# Fitting a minibinder to an archaeal nucleoside diphosphate kinase

A phenylalanine on one of the target's helices is the landmark of this site, with the starting binder's aromatic rings and glutamates gathered around it. The target is nucleoside diphosphate kinase from unclassified Candidatus Nanohaloarchaea, and its partner is an 85-residue minibinder. Every structure and outcome here is a computed prediction, not a measurement.

Target sequence: MEDAKYIERTFVALKPDAVKRGIVGEVIEHFETAGFKISGIKMVQATDQLLEKHYEEHVNKSFYEGLAEYMQEGPIIAMVLEGVHAAENVRKIVGDTSNREAHPSTIRGKFGHMSMDHADEEGTQYKNIIHASEPGEAEREIEIWFEEDELHDYQVVYGEEIK

Starting binder: DDDDDDFVNYFFRNSSSPRTQRLRRVLQAAMRFFRERGYRFDRGGNREEFDRLADEFAAEWQAEHPDDDDDSIKEMIEFFKAWLQ

Predicted starting complex, target first:
């Protein structure tokens, strides 16, 4: 029940700073090692219209321009991940659950302190390398970033004995 | 701290409106407050810890700035929700 009934999708975006640092492969590995299925993946240069939809509740706020500029500084790797309680559990993999020195096995714990070092130069380098949907926002964000034909339904073989 | 100031100043570098300047001041103070208490902004912060520190910061900010309205604190919280997603 709670296993199969709670299979859901979530959205993840590797922000431009993560792409520029060349850590895309290591980030993808974290999700696959945790058993999440990749239903879609692409490289995107975010448009104004995309970001106005993604950040629609913030478009009139004082800080919106900075968010948009950051997300447009380079290409983004967008992904749709599928698995049990995907929105909640993907955020745990990202490093959303602890203020005890970010756990080294999480994405932000492994790479986050290097982002702080770069921010000393430009101020926007504090951006946190990866976005993961809040629970309840995942399907909206998937629809904003992906077309239906960019998403694929296939069976994942448990990681043993894959040839 | 100078690092927190640099981040916020860069983030708002293209705006100097009075509203933006109020938010900038609140954000700079909040970031120092959180960091001095061990909160790591780039680390997937614990939501309960964020909420607790935000409440504590709001109480201290109100005591030190009794003429400021609640909108600055609310917008600070919204900024962090948007930025930390």
């Amino acid at each position: 029940m709670e296993d199969a009934k709670y299979i859901e999708r979530t959205f993840v975006a590797l922000k431009p700073d993560a792409v520029k640092r060349g850590i895309v492969g290591e980030v993808i590995e974290h999700f696959e090692t945790a058993g999440f299925k990749i239903s879609g993946i692409k490289m995107v240069q975010a448009t104004d219209q995309l970001l106005e939809k993604h950040y629609e509740e913030h478009v009139n706020k004082s800080f919106y321009e900075g968010l948009a500029e950051y997300m447009q500084e380079g290409p983004i790797i967008a992904m749709v991940l599928e698995g049990v309680h995907a929105a909640e559990n993907v955020r745990k993999i990202v490093g959303d659950t602890s203020n005890r020195e970010a756990h080294p096995s999480t994405i932000r714990g492994k790479f986050g302190h290097m982002s702080m070092d770069h921010a000393d130069e430009e101020g926007t380098q504090y951006k946190n390398i990866i976005h993961a949907s809040e629970p309840g926002e995942a399907e909206r964000e998937i629809e904003i970033w992906f077309e239906e034909d960019e998403l694929h339904d296939y069976q994942v073989v448990y990681g043993e004995e894959i040839k | 701290d100078d690092d927190d100031d640099d981040f916020v100043n860069y983030f708002f570098r293209n705006s100097s409106s009075p509203r933006t300047q109020r938010l900038r001041r609140v954000l700079q103070a909040a970031m120092r407050f959180f960091r001095e208490r061990g909160y790591r902004f780039d680390r997937g912060g614990n939501r309960e810890e964020f909420d607790r520190l935000a409440d504590e910061f709001a109480a201290e900010w109100q005591a030190e700035h009794p003429d400021d309205d609640d909108d600055s604190i609310k917008e600070m919280i919204e900024f962090f929700k948007a930025w930390l997603q």

Each trial changes the best design so far, and only improvements are carried forward.

## Trial 1: L23F+N46D

Binder Leu23 grazes target Ser62 and Phe63, while binder Asn46 rests on target Ser98. Predicted affinity is about the same, so the starting design stays. The new ring packs against both target residues, but the aspartate lies near target Glu101, so better packing and charge repulsion may cancel.

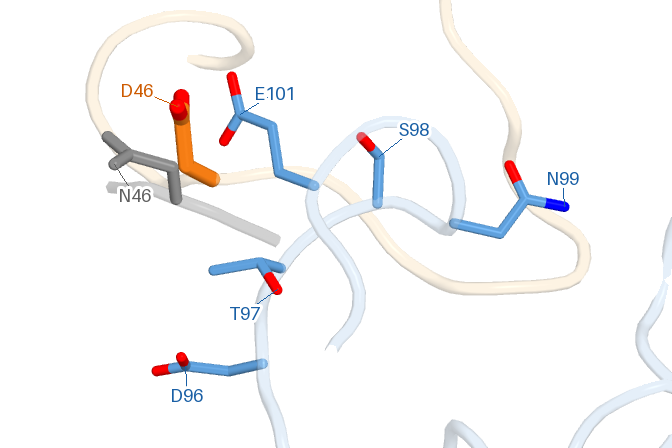
N46D beside target Ser98, Asn99 and Glu101, with the old side chain gray, the new one orange and target residues blue. The close-ups each come from a single predicted structure, whose polar contacts are dashed; the discussion ignores those that don't recur across predictions.

## Trial 2: F11S+E49Q

Binder Phe11 lies against target Phe63, Gly66 and Leu67, and binder Glu49 hydrogen-bonds to target Asn99. When this pair is modeled, the complex is strongly destabilized. No reliable pose emerges. Serine probably leaves the hydrophobic patch uncovered, though losing the glutamate's charge could also matter.

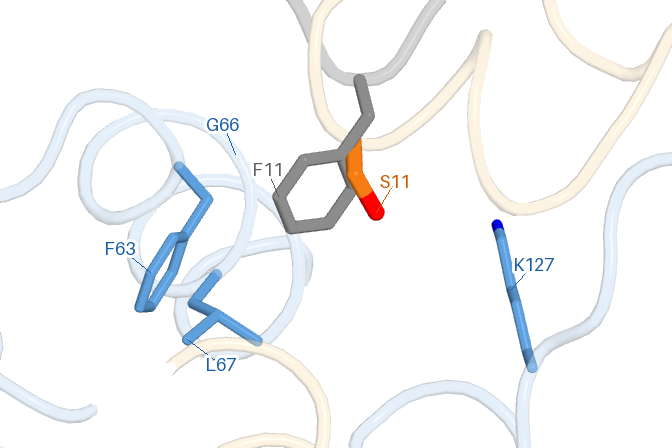
F11S with target Phe63, Gly66 and Leu67.

## Trial 3: F7Y+R43W

Binder Phe7 leans on target Tyr126, and binder Arg43 skims target Gly95, Ala102 and Arg108. This variant's predicted affinity falls below that of the starting design. The binder cannot be placed with confidence, so there are no contacts to explain the loss.

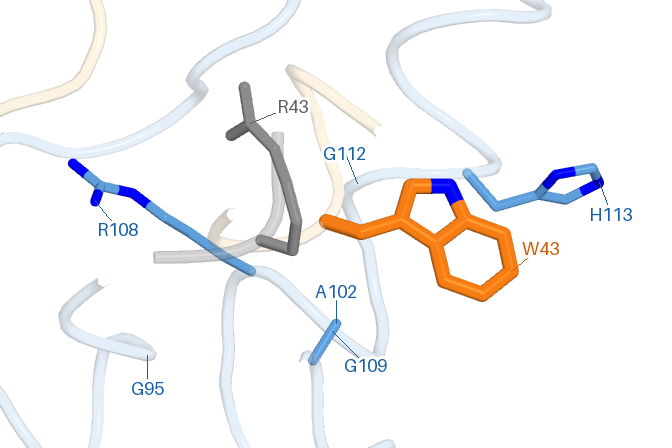
R43W among target Gly95, Ala102 and Arg108.

## Trial 4: R43L+A82V

Binder Arg43, near target Arg108, now changes alongside binder Ala82, which touches target His58. Predicted affinity improves, making this the best design so far. The valine reaches target Tyr55 as well as His58, while the leucine only brushes the target around Arg108. Fuller packing could be responsible, as could removing a positive charge from beside another.

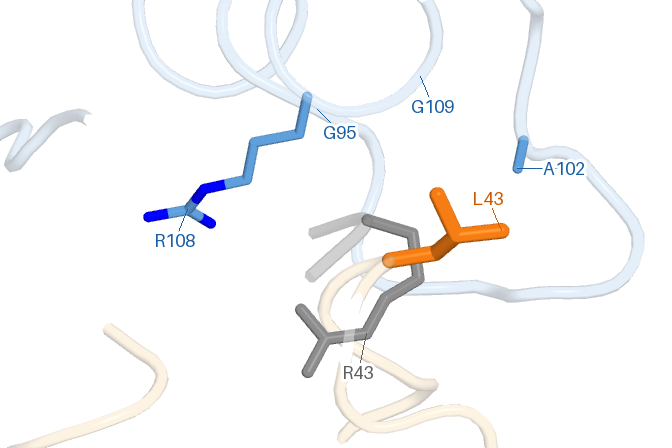
R43L near target Ala102, Arg108 and Gly109.

## Trial 5: D4L+N14H+E78K

Binder Asp4 and Asn14 hydrogen-bond to target Tyr126 and Glu69, respectively. Binder Glu78 hydrogen-bonds to target His58 and forms a salt bridge with target Lys61. The modeled complex is greatly destabilized, with no trustworthy pose. The charge reversal is the likeliest cause, since it would set lysine against lysine, but it is not tested alone.

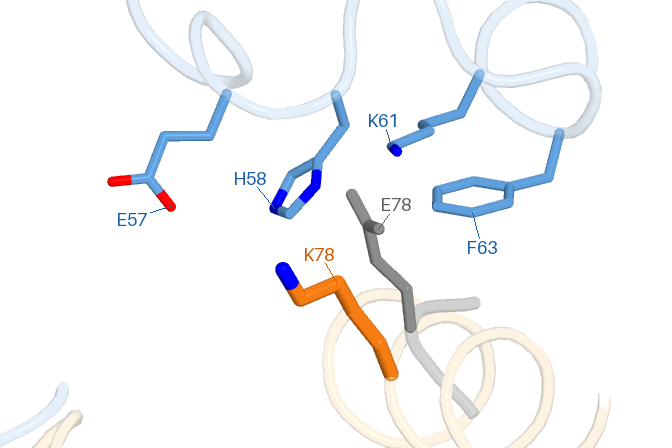
E78K with target His58, Lys61 and Phe63.

## Trial 6: F11M+R19H+L84Q

Binder Phe11 covers target Gly66 and Leu67, binder Arg19 hydrogen-bonds to target Ser62, and binder Leu84 lightly touches target Arg108 and Asn128. The variant's computed affinity increases, and all three changes are kept.

Methionine preserves the packing and histidine the hydrogen bond, while the backbone of binder Gln84 bonds to target Arg91 and Arg108. Those backbone bonds may supply the gain. Taken with the earlier serine, this suggests binder position 11 needs a hydrophobic side chain, though not necessarily a ring.

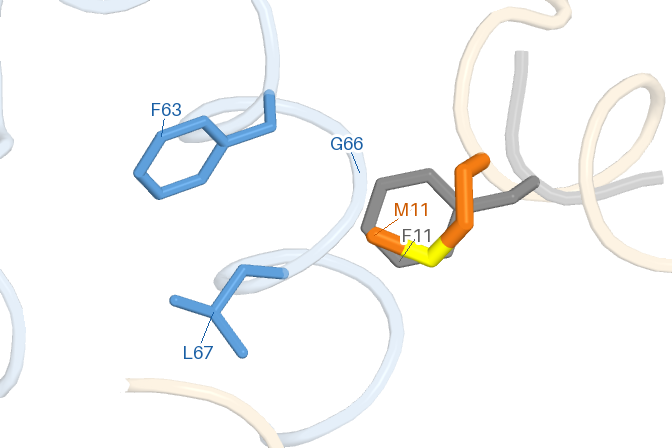
F11M beside target Phe63, Gly66 and Leu67.

## Trial 7: F12Q+F41Y

Binder Phe12 sits against target Ser62 and Phe63, and binder Phe41 against target Tyr126. Predicted affinity declines sharply. The binder adopts another pose, with the glutamine grazing target Gly123 and Thr124 and the tyrosine's backbone bonding to target Arg91. Either phenylalanine may help hold the original orientation.

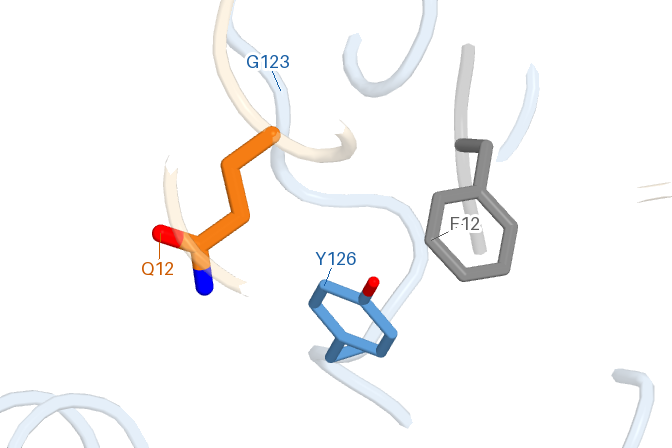
F12Q near target Gly123 and Tyr126, with the old binder laid onto the new pose.

## Trial 8: Y10M+F12L+F79Y

Binder Tyr10 packs against target Tyr70, Glu73 and Lys127, hydrogen-bonding to the glutamate. Binder Phe12 and Phe79 both meet target Phe63. Modeling these changes gives a far less stable complex in a different pose. The new tyrosine still meets target Phe63, but the leucine has no lasting contact and the methionine merely brushes target Met116. Altering several aromatic contacts together probably costs the binder its register.

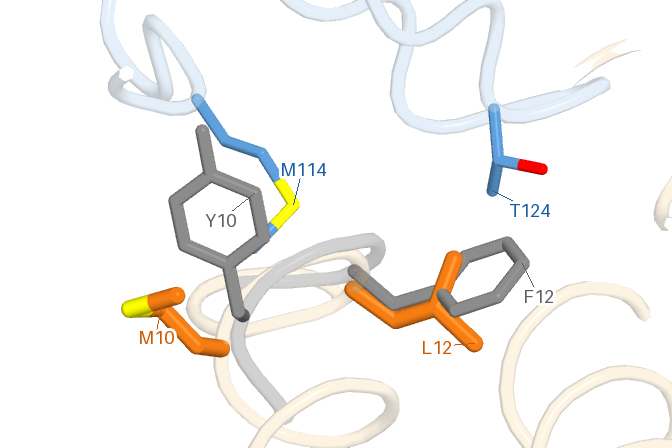
Y10M+F12L near target Met114 and Thr124, with the old binder laid onto the new pose.

## Trial 9: F7I+D42E+W83Y

Binder Phe7 contacts target Tyr126, and binder Asp42 lies loosely by the same loop. Binder Trp83 packs against target Leu67, Tyr70 and Tyr126 and hydrogen-bonds to that loop. The variant's expected affinity is much lower. The pose shifts, the isoleucine loses steady contact, the glutamate skims target Gly95 and Thr97, and the tyrosine rests on target Asn128. Plausibly, the smaller ring cannot bridge helix and loop as tryptophan does.

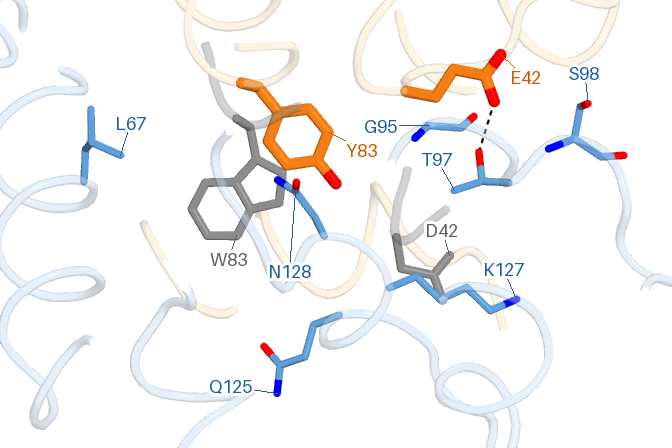
W83Y+D42E with target Leu67, Gly95, Thr97 and Asn128.

## Trial 10: T20N+G44Y+F79L

Binder Thr20 just reaches target Ser62, binder Gly44 skims target Gly95 and Arg108, and binder Phe79 presses on target Phe63. Predicted affinity drops steeply. In the resulting new pose, the leucine retains target Phe63, the tyrosine meets target Glu88, and the asparagine ends up near target Glu122. Replacing glycine with a bulky ring may disturb the binder's loop, although the other changes could contribute.

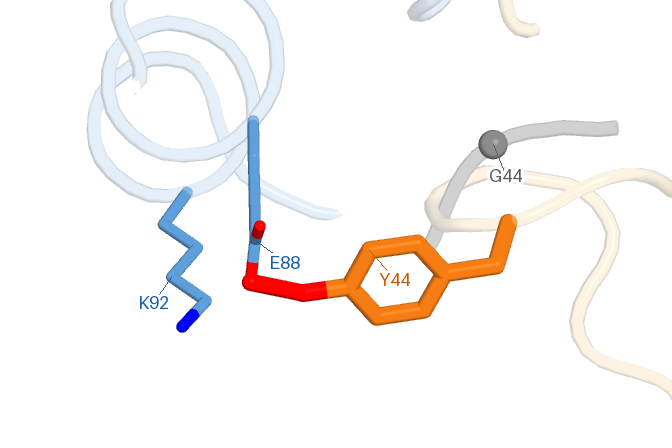
G44Y by target Glu88 and Lys92, with the old binder laid onto the new pose.

## Trial 11: Y10E+D42L+N46D

Binder Tyr10 bonds to target Glu73, binder Asp42 grazes the target loop around Lys127, and binder Asn46 touches target Ser98. When these changes are modeled, the complex is destabilized. The leucine gains packing against target Tyr126 and the aspartate stays on target Ser98, but the glutamate finds no steady partner. An acid is probably a poor substitute for a ring beside target Glu73.

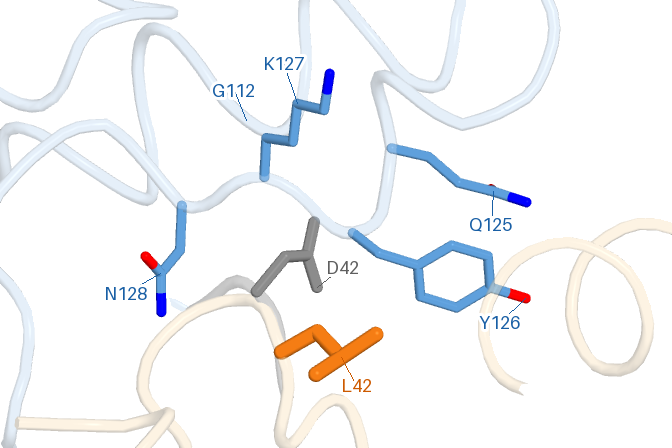
D42L beside target Gln125, Tyr126 and Lys127.

## Trial 12: N14D+D42A

Binder Asn14 hydrogen-bonds to target Glu69, while binder Asp42 makes only glancing contacts. The variant's predicted affinity decreases. The alanine packs against target Tyr126, but the new aspartate faces target Glu65 and Glu69, making repulsion a reasonable explanation.

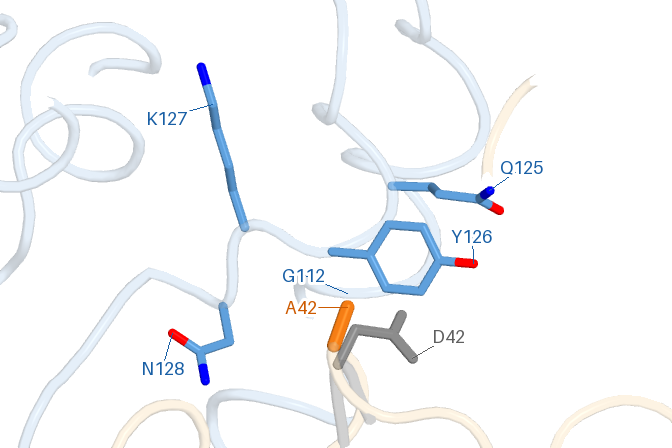
D42A with target Tyr126, Lys127 and Asn128.

## Trial 13: Y10F+M31I

Binder Tyr10 lies among target Tyr70, Glu73 and Lys127, and binder Met31 touches target Tyr126. Computed affinity shows a large decline. The pose changes, leaving the phenylalanine grazing target Thr124 and the isoleucine without steady contact. The tyrosine hydroxyl, a natural partner for target Glu73, may be important, but so may the methionine's reach.

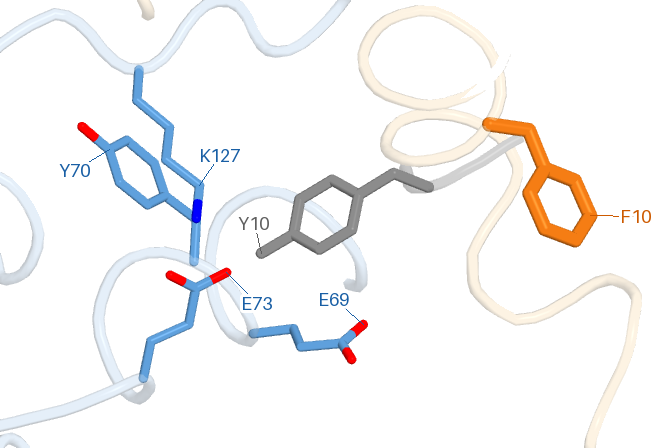
Y10F with target Glu69, Tyr70, Glu73 and Lys127.

## Trial 14: R35I+R40Q+G44Y

Binder Arg35 brushes target Tyr126, binder Arg40 rests on target Met116, and binder Gly44 skims target Gly95 and Arg108. The modeled complex is less stable. The tyrosine packs against target Arg91, but the other new residues make little or no contact. Binder Asp4 also loses its bond to target Tyr126, and binder Met11 leaves target Leu67, losses that may outweigh the new packing.

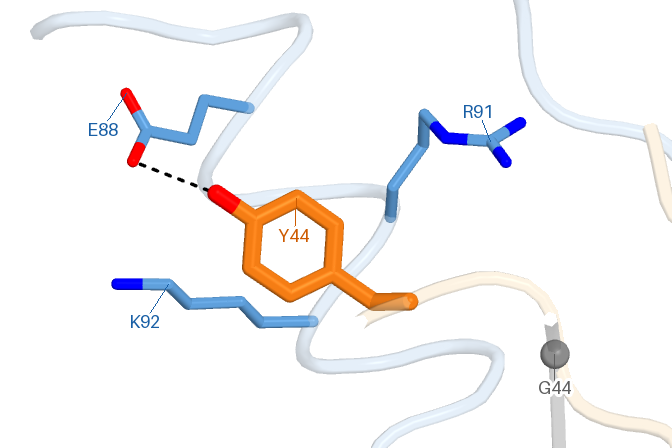
G44Y near target Glu88, Arg91 and Lys92, with the old binder laid onto the new pose.

## Trial 15: F12L+Q85H

Binder Phe12 covers target Ser62 and Phe63. Binder Gln85 touches target Glu134 and bonds through its backbone to target Arg108. This variant is predicted to bind far more weakly. The leucine keeps both neighbors and the histidine hydrogen-bonds to target Arg91 and His131, so local contacts do not readily explain the drop. The cost may lie elsewhere, as binder Tyr10 loses packing and binder Glu75 loses a bond to target Ser62.

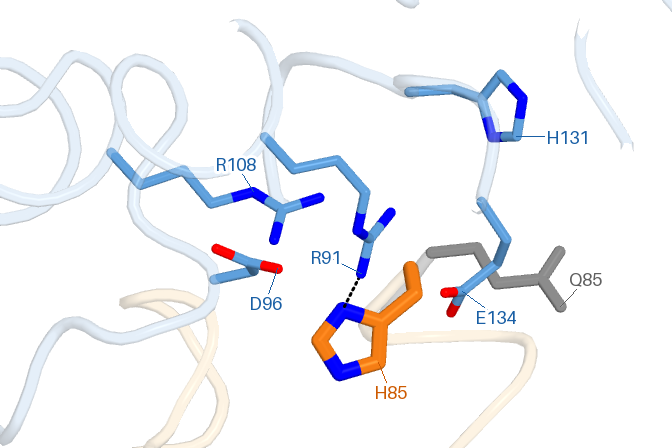
Q85H among target Arg91, Arg108, His131 and Glu134.

## Trial 16: N14S+S15N

Binder Asn14 bonds to target Glu69, while binder Ser15 has no steady target partner. Predicted affinity improves, and both changes are carried forward. Serine keeps the bond to target Glu69, and the new asparagine bonds to the backbone of target Ser62. A backbone hydrogen bond also appears between binder Asn46 and target Thr97. These added bonds probably help, and neither change brings negative charge toward the target's glutamates.

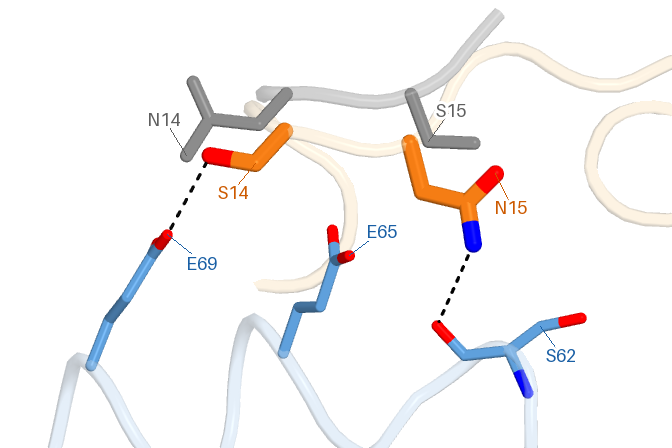
N14S+S15N beside target Ser62, Glu65 and Glu69.

## Trial 17: D3E+L23F

Binder Asp3 rests on target Gln125, and binder Leu23 grazes target Ser62. When the pair is modeled, the complex is destabilized. The glutamate keeps its neighbor and the ring packs against target Ser62 and Phe63, but the backbone bond between binder Asn46 and target Thr97 disappears. That loss may contribute, since the local contacts offer no clear reason.

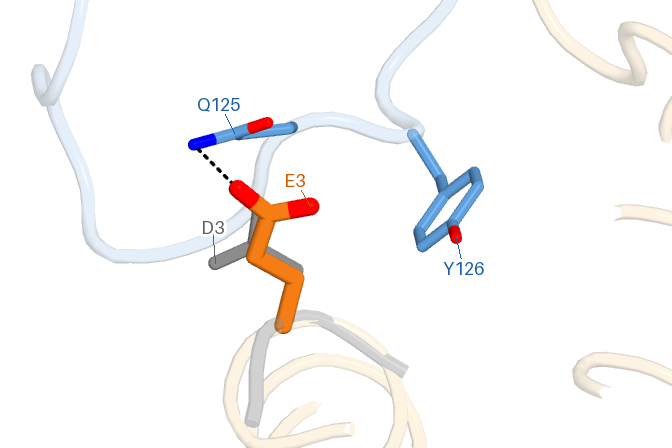
D3E with target Gln125 and Tyr126.

## The final design

The overall best comes from trial 16 and carries F11M+N14S+S15N+R19H+R43L+A82V+L84Q. It is predicted to bind far better than the start, with a confidently modeled interface.

Final binder: DDDDDDFVNYMFRSNSSPHTQRLRRVLQAAMRFFRERGYRFDLGGNREEFDRLADEFAAEWQAEHPDDDDDSIKEMIEFFKVWQQ

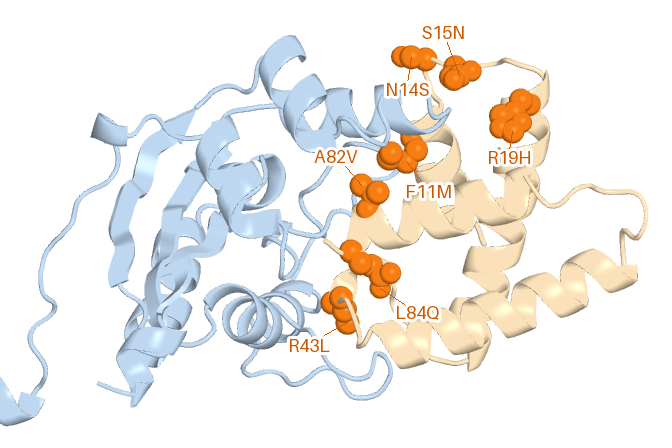
The final complex, with the target pale blue, the binder pale orange and side chains that differ from the start as orange spheres.

## What this target wants from a binder

The predictions favor an aromatic framework: binder Phe12 and Phe79 on target Phe63, binder Phe7 and Phe41 with Met31 on target Tyr126, and binder Tyr10 and Trp83 on target Tyr70. Medium-sized hydrophobic residues fill in around it, with binder Met11 over target Gly66 and Leu67, binder Val82 against target Tyr55 and His58, and binder Leu43 by target Ala102 and Arg108.

Among polar contacts, they favor an acid at binder position 78 for target His58 and Lys61, and neutral hydrogen-bonding residues at binder positions 14 and 15 for target Glu69 and Ser62. The best model also pairs binder Arg13 with target Glu69 and Glu73, binder Glu75 with target Ser62, and the binder's C-terminal backbone with target Arg91 and Arg108.

They disfavor binders with acids at positions 10 or 14, serine at 11, lysine at 78, bulky rings at 43 or 44, or replacements for Asp42 or the framework aromatics, even conservative ones. Because every trial combines changes, each of these preferences remains an inference.